Student: How does a binder grip a site where lysines and arginines surround exposed hydrophobic side chains? The target is large ribosomal subunit protein bL25 from Haemophilus influenzae.

Its sequence is: MAFKFNAEVRTAQGKGASRRLRHNGQIPAIVYGGSEEPVSIILNHDELNNAQAHESFYSEVITLVIGGKEVAVKVQAMQRHPFKPKLVHIDFKRA

The starting design, a 90-residue minibinder, is: DIILKNAVYILYQNGYISKEEYEEYAKLGSGEQKEKIIDVAYKRKVLEKVEEVLDELEEEKPKTEEEKGFLYAYYFMRAALEEKERRENQ

The predicted pose of the binder on its target:
């Protein structure tokens, strides 16, 4: 299955900003690796939560659309809520 | 030790260790489990992510002993990783 998600560049950082994103049905994530600087992004929580239920989500290259540009990544880590079916944060590594 | 067992499970569920590593670490004695947990979490820079999850948990307090056990595993990892960072930076 081809995974593709629209992402926004995240400008507000910190505890309060992260809490507000998750409250609004969004999830913070970071994209790192390769020769470029890490970039903080915002994704739709339910889209990612539904996609991660597929095993192929963890093995396949994922396309993130950040500022109109496609970025190929793989899931590096996923910080889950320990006792609710919610995601807290995602690490992506550039493929 | 339930705290260490929960911490190993968290590392697996978050993708920091493989299923094979999870099964191996779950069988270790407490001293070895603690060593493995700290080594993996430090190398994978898990401390900032532990803090993100703890921030989320401040809004939704655990209701059961099982849920509290997971919370305490996060407290353990935060404390252990803070100590590890302090030692590595002296």
């Amino acid at each position: 299955m081809a995974f593709k998600f629209n992402a926004e560049v995240r400008t507000a950082q910190g505890k309060g900003a992260s809490r507000r994103l998750r409250h609004n049905g969004q999830i913070p994530a970071i994209v790192y690796g390769g020769s470029e600087e890490p970039v903080s992004i915002i994704l739709n929580h339910d889209e990612l939560n539904n996609a991660q239920a597929h095993e192929s989500f963890y093995s396949e290259v994922i396309t993130l659309v950040i500022g109109g540009k496609e970025v190929a990544v793989k899931v590096q880590a996923m910080q889950r809520h320990p006792f609710k079916p919610k995601l807290v944060h995602i690490d992506f590594k550039r493929a | 030790d339930i705290i260490l067992k929960n911490a190993v499970y968290i590392l697996y569920q978050n993708g920091y260790i493989s299923k094979e590593e999870y099964e191996e670490y779950a069988k270790l004695g407490s001293g070895e489990q603690k060593e493995k947990i700290i080594d993996v979490a430090y190398k994978r820079k898990v401390l900032e992510k532990v803090e993100e999850v703890l921030d989320e948990l401040e809004e939704e307090k655990p209701k059961t002993e099982e849920e509290k056990g997971f919370l305490y595993a996060y407290y353990f990892m935060r404390a252990a990783l803070e100590e590890k960072e302090r030692r590595e930076n002296q």

Tutor: It has to balance pairing with charges against covering nonpolar surface. All the structures and binding effects we discuss are predicted by computer, not measured in a laboratory. Each round mutates the current lead, the best binder so far.

Student: What does glutamate 67 to aspartate do, in the binder's fifth helix?

Tutor: Computed binding goes down. Either side chain rests against the target's Phe83, so the local contact doesn't explain it. Contacts shift elsewhere, including the loss of binder Asn14's hydrogen bond to the backbone of target Arg80.

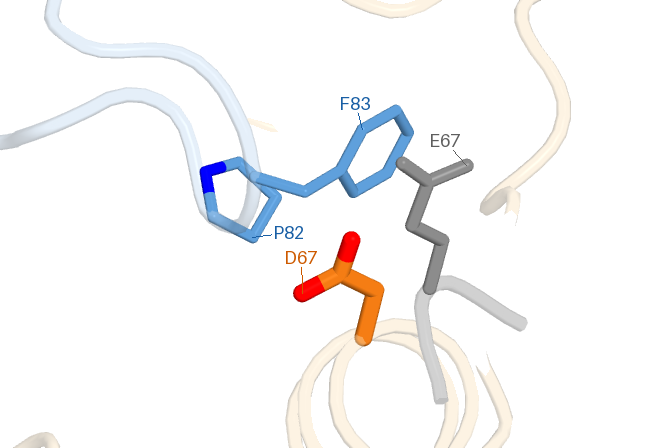
Glutamate 67 (gray) to aspartate (orange), with target Pro82 and Phe83 in blue. Here and below, any dashes link polar atoms that lie close in one sampled model; only those that persist from model to model count as bonds in the text.

Student: And aspartate 55 to glutamate, in the fourth helix?

Tutor: It ranks lower. Asp55 forms salt bridges with target Lys15, Arg19 and Arg22, while glutamate only leans on Lys15. The charge is unchanged, so the extra methylene probably misplaces the carboxylate.

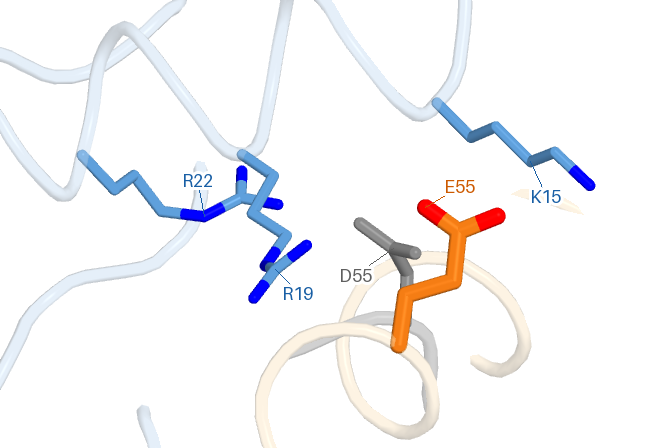
Aspartate 55 to glutamate, with target Lys15, Arg19 and Arg22.

Student: What about lysine 49 to alanine, in the same helix?

Tutor: The calculation disfavors it. Alanine still touches target Gln79, but gives up lysine's contact with His89 and its salt bridge to Asp91. Length and positive charge both plausibly help here.

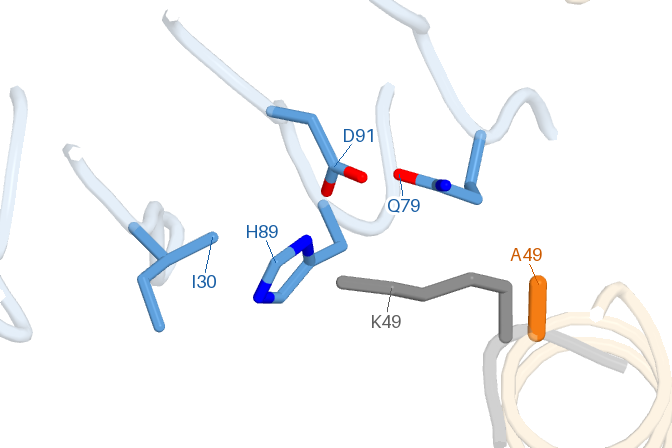
Lysine 49 to alanine, with target Gln79, His89 and Asp91.

Student: Further along, glutamate 58 to lysine?

Tutor: That design is less likely to bind, by the model. Salt bridges to target Lys15 and Arg19 give way to a positive charge near Arg19, which presumably repels it.

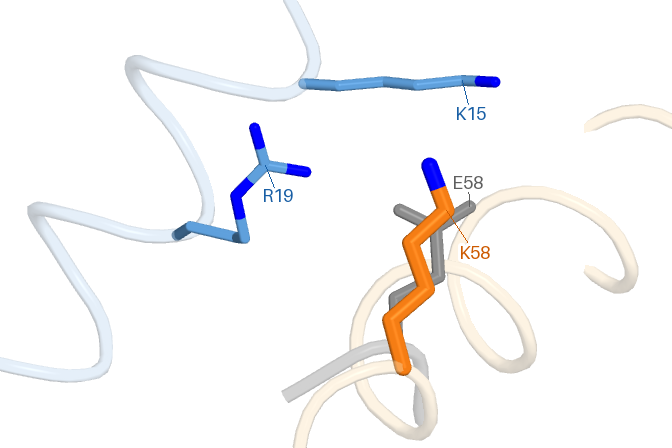
Glutamate 58 to lysine, with target Lys15 and Arg19.

Student: How does glutamate 52 to isoleucine fare, also in the fourth helix?

Tutor: Computed binding goes up sharply, and this becomes the current lead. Glutamate pairs with target Arg22, whereas isoleucine lies against target His89, which binder Lys49 stops touching. Covering that ring with a nonpolar side chain seems worth more than the salt bridge.

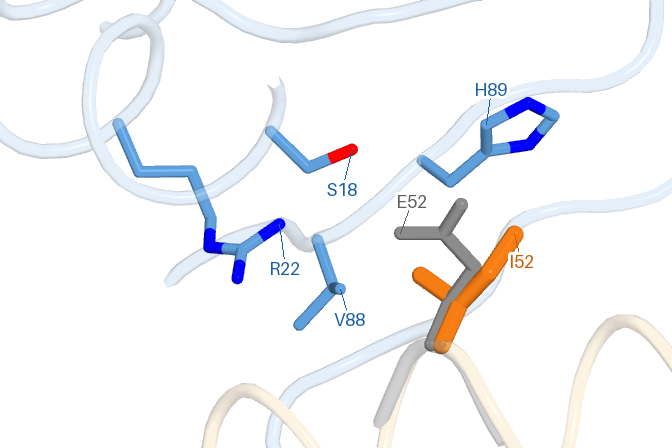
Glutamate 52 to isoleucine, with target Arg22, Val88 and His89.

Student: And glutamate 59 to aspartate, near that helix's end?

Tutor: The ranking hardly moves, so the current lead stays. Aspartate keeps the salt bridge to target Arg19 and adds another to Arg22, with no evident benefit.

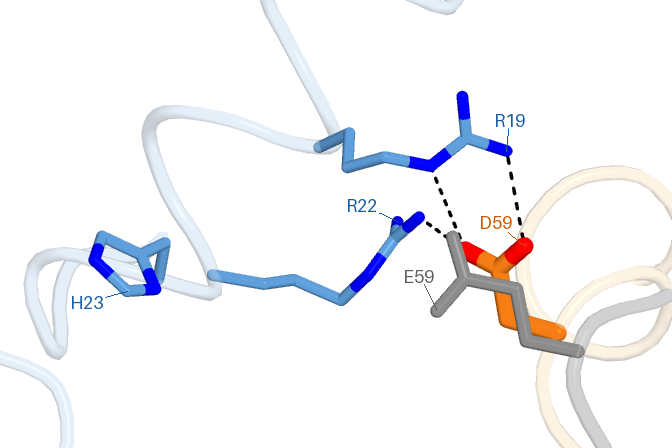
Glutamate 59 to aspartate, with target Arg19, Arg22 and His23.

Student: What happens with valine 53 to phenylalanine, mid-helix?

Tutor: It ranks far lower. Valine only grazes target Gln79, Arg80, Pro82 and Val88, and with phenylalanine the model cannot place the binder reliably. The space is probably too tight for a ring.

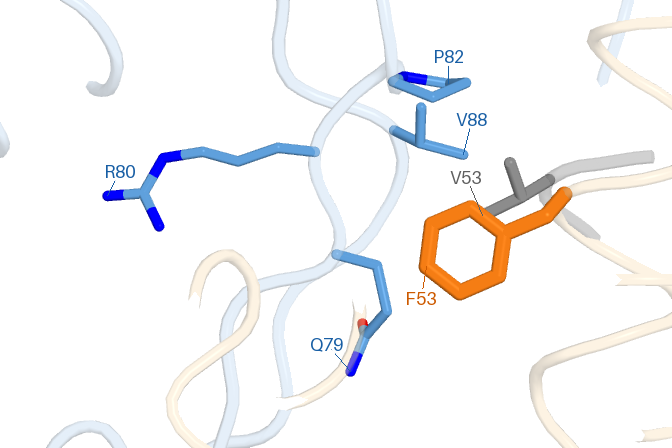
Valine 53 to phenylalanine, with target Gln79, Arg80, Pro82 and Val88.

Student: In the third helix, arginine 44 to phenylalanine?

Tutor: Computed binding drops. Arginine donates a hydrogen bond to the backbone of target Gln76. Phenylalanine's ring cannot, and it finds no lasting contact in exchange.

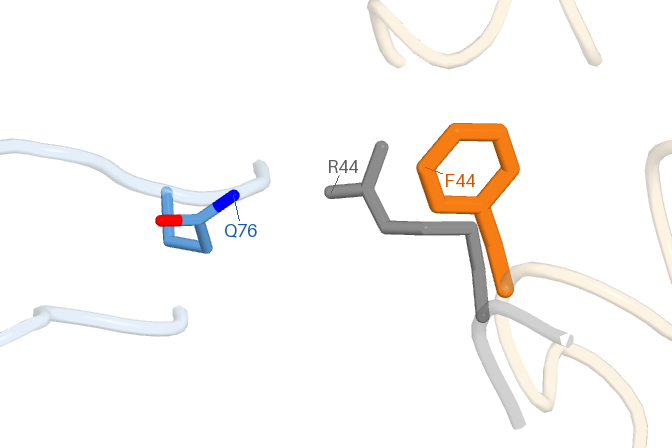
Arginine 44 to phenylalanine, with target Gln76.

Student: What about tyrosine 74 to glycine, in the fifth helix?

Tutor: The calculation strongly disfavors it. Tyrosine lies against target Pro82, and the mutant has no dependable bound arrangement. Aromatic rings suit proline's surface, and glycine also tends to loosen helices, so both effects may contribute.

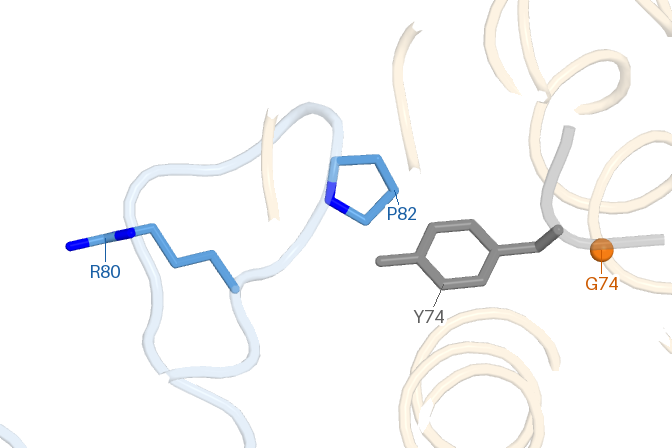
Tyrosine 74 to glycine, with target Arg80 and Pro82.

Student: And tyrosine 16 to phenylalanine, in the loop after the first helix?

Tutor: By the model, it is far less likely to bind. Tyrosine touches target Ala77 and hydrogen-bonds to Gln79, while phenylalanine merely brushes Gln79. Only the hydroxyl is removed, which suggests that it anchors the ring.

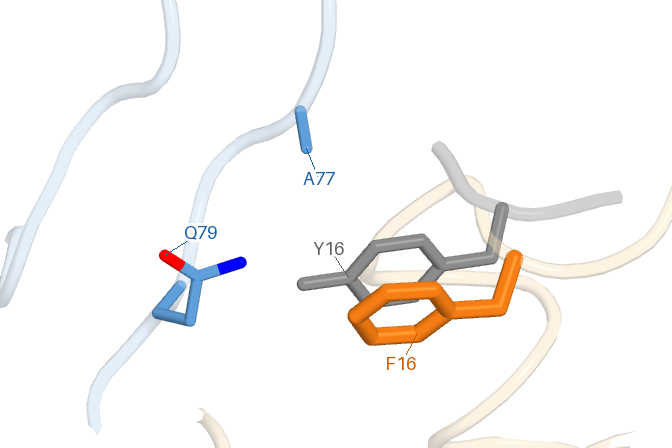
Tyrosine 16 to phenylalanine, with target Ala77 and Gln79.

Student: What does aspartate 55 to alanine do?

Tutor: Computed binding goes down. Contact with target Lys15 survives, but this position's salt bridges to Arg19 and Arg22 vanish. Together with the glutamate round, that suggests both charge and reach matter.

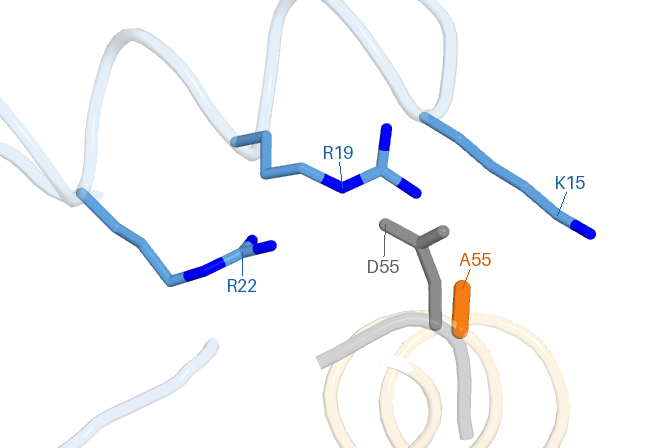
Aspartate 55 to alanine, with target Lys15, Arg19 and Arg22.

Student: How about isoleucine 52 to leucine?

Tutor: It ranks lower than the current lead. Both isomers meet target His89, so the contacts leave the difference unexplained.

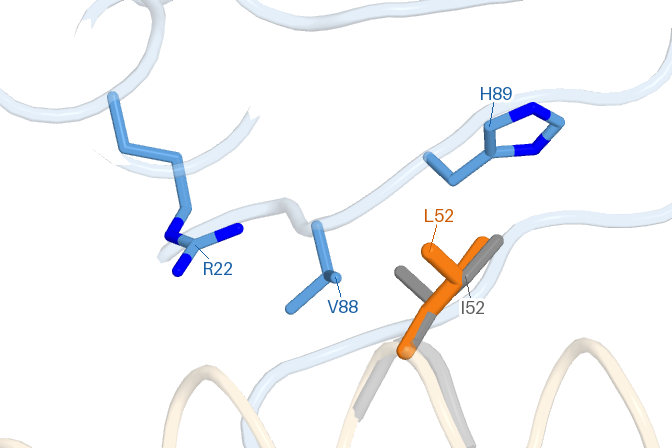
Isoleucine 52 to leucine, with target Arg22, Val88 and His89.

Student: And leucine 57 to valine, in the same helix?

Tutor: Computed binding is about level, and leucine stays. Valine keeps target His81 and Pro82 but no longer reaches Phe83, a contact that appears dispensable from this position.

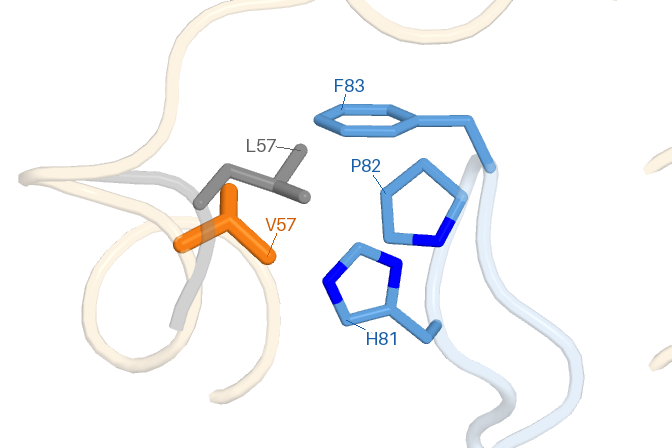
Leucine 57 to valine, with target His81, Pro82 and Phe83.

Student: What comes of isoleucine 52 to asparagine?

Tutor: Computed binding falls steeply. Isoleucine covers target His89, while asparagine yields no trustworthy complex to inspect. It is similar in size but polar, which supports a preference for nonpolar surface here.

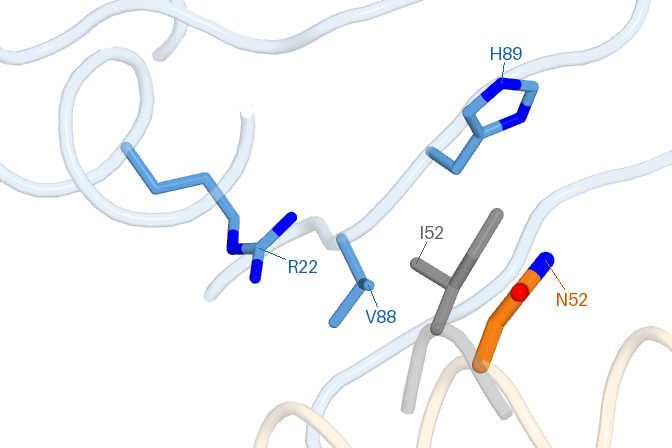
Isoleucine 52 to asparagine, with target Arg22, Val88 and His89.

Student: In the third helix, lysine 36 to alanine?

Tutor: The calculation is essentially indifferent, and lysine is kept. Neither residue has a persistent contact with the target, which is probably why.

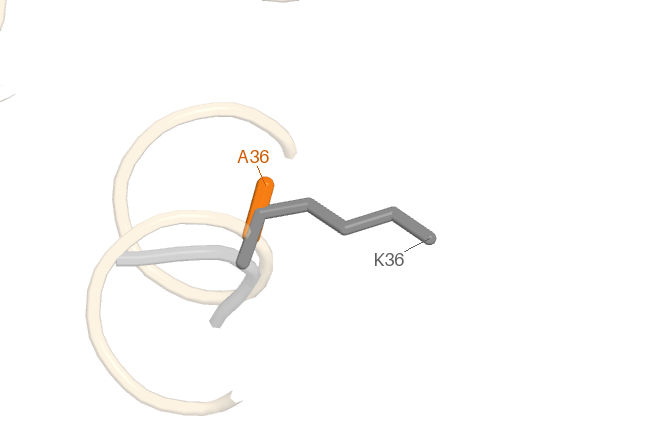
Lysine 36 to alanine, with no target residue near enough to draw.

Student: Back in the fourth helix, glutamate 56 to valine?

Tutor: The calculation favors it, so it joins Ile52 in the current lead. Valine gives up salt bridges to target Arg22 and Lys86 but still nestles against Arg22 and Val88. A nonpolar group may better suit Val88 and arginine's hydrocarbon stem. Contacts also shift elsewhere: binder Gln13 settles against target Arg80, while binder Asn14 loses its backbone hydrogen bond to target Met78.

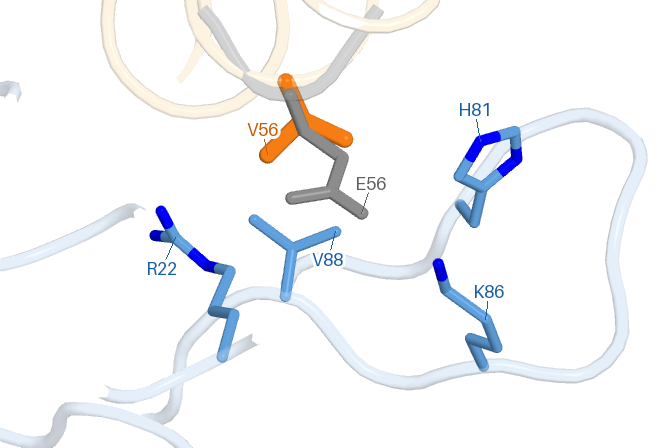
Glutamate 56 to valine, with target Arg22, Lys86 and Val88.

Student: What about glutamine 13 to asparagine, in the first helix?

Tutor: It ranks higher and is carried forward. Both residues touch target Arg80 and make a backbone hydrogen bond to it. Neighboring binder Asn14 gains a hydrogen bond to target Gln79, so the shorter side chain may help indirectly, although binder Glu59 loses its salt bridge to target Arg19.

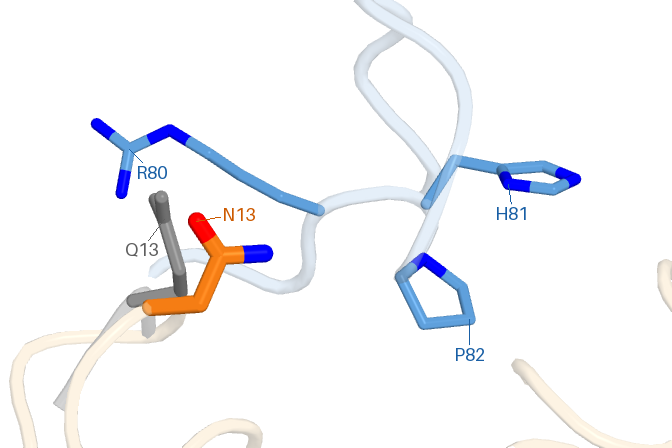
Glutamine 13 to asparagine, with target Arg80, His81 and Pro82.

Student: How does isoleucine 52 to leucine fare in this background?

Tutor: It ranks about the same, so isoleucine stays. Either residue contacts target His89. With leucine, binder Asp55 and Glu59 gain salt bridges to target Arg22, so its earlier penalty may depend on the surrounding residues.

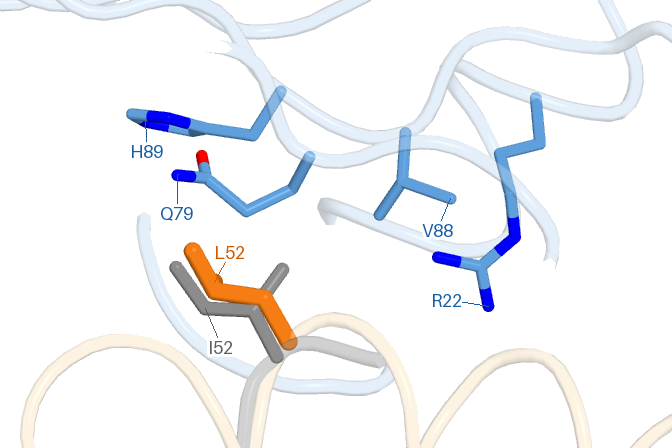
Isoleucine 52 to leucine, with target Arg22, Gln79, Val88 and His89.

Student: And glutamate 59 to aspartate in this background?

Tutor: Computed binding is again little changed, and glutamate stays. Both touch target Arg19 and hydrogen-bond to His23. Aspartate adds a salt bridge to Arg19 without apparent reward.

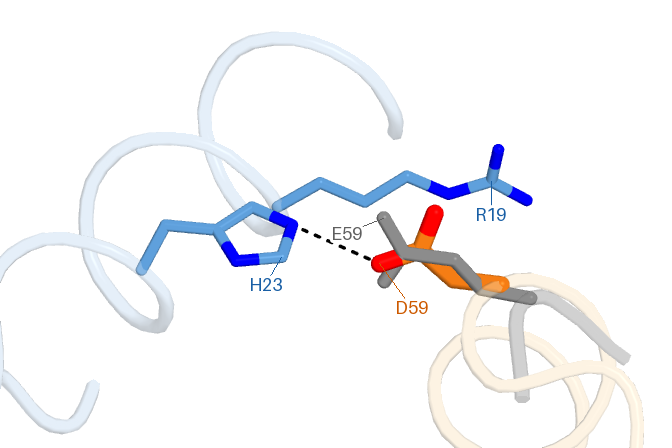
Glutamate 59 to aspartate, with target Arg19 and His23.

Student: Which design comes out best overall?

Tutor: The one combining glutamate 52 to isoleucine, glutamate 56 to valine and glutamine 13 to asparagine. In the predictions it ranks far higher than the start.

Its sequence is: DIILKNAVYILYNNGYISKEEYEEYAKLGSGEQKEKIIDVAYKRKVLEKVEIVLDVLEEEKPKTEEEKGFLYAYYFMRAALEEKERRENQ

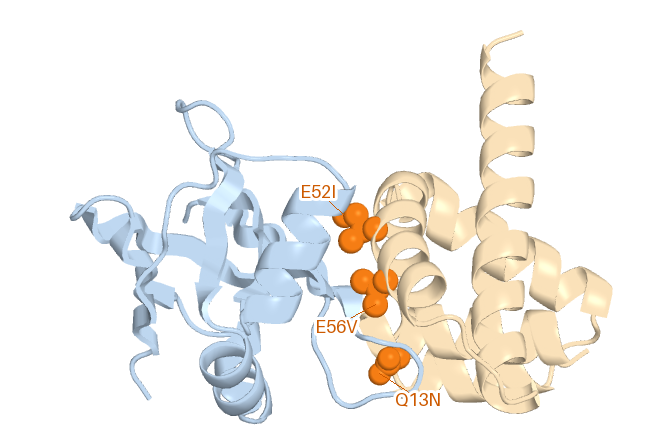
The final complex, with the target pale blue, the binder pale orange and the mutated side chains as orange spheres.

Student: So what does this target want from a binder?

Tutor: The predictions favor a nonpolar center on the binder's fourth helix: Ile52 against target His89, Val56 against target Arg22 and Val88, a compact Val53, and leucine or valine at 57 over target His81 and Pro82. Beside them, binder Tyr74 supplies an aromatic ring for that proline.

Around this center they favor well-placed polar groups. Binder Tyr16 offers its hydroxyl to target Gln79, while binder Asn13 and Asn14 engage target Arg80. Charges should match their local partners, with binder Lys49 facing target Asp91 and the short Asp55 facing target Arg19. Binder Arg44 and Glu58 outrank their replacements, though neither holds a steady contact in the final model.

The calculation argues against a bulky ring at binder position 53, glutamate or asparagine at 52, glycine at 74, a positive charge at 58, shortening Glu67 and removing Tyr16's hydroxyl. Nor does it reward salt bridges for their own sake: on this basic surface, some acidic positions rank higher as hydrophobic ones.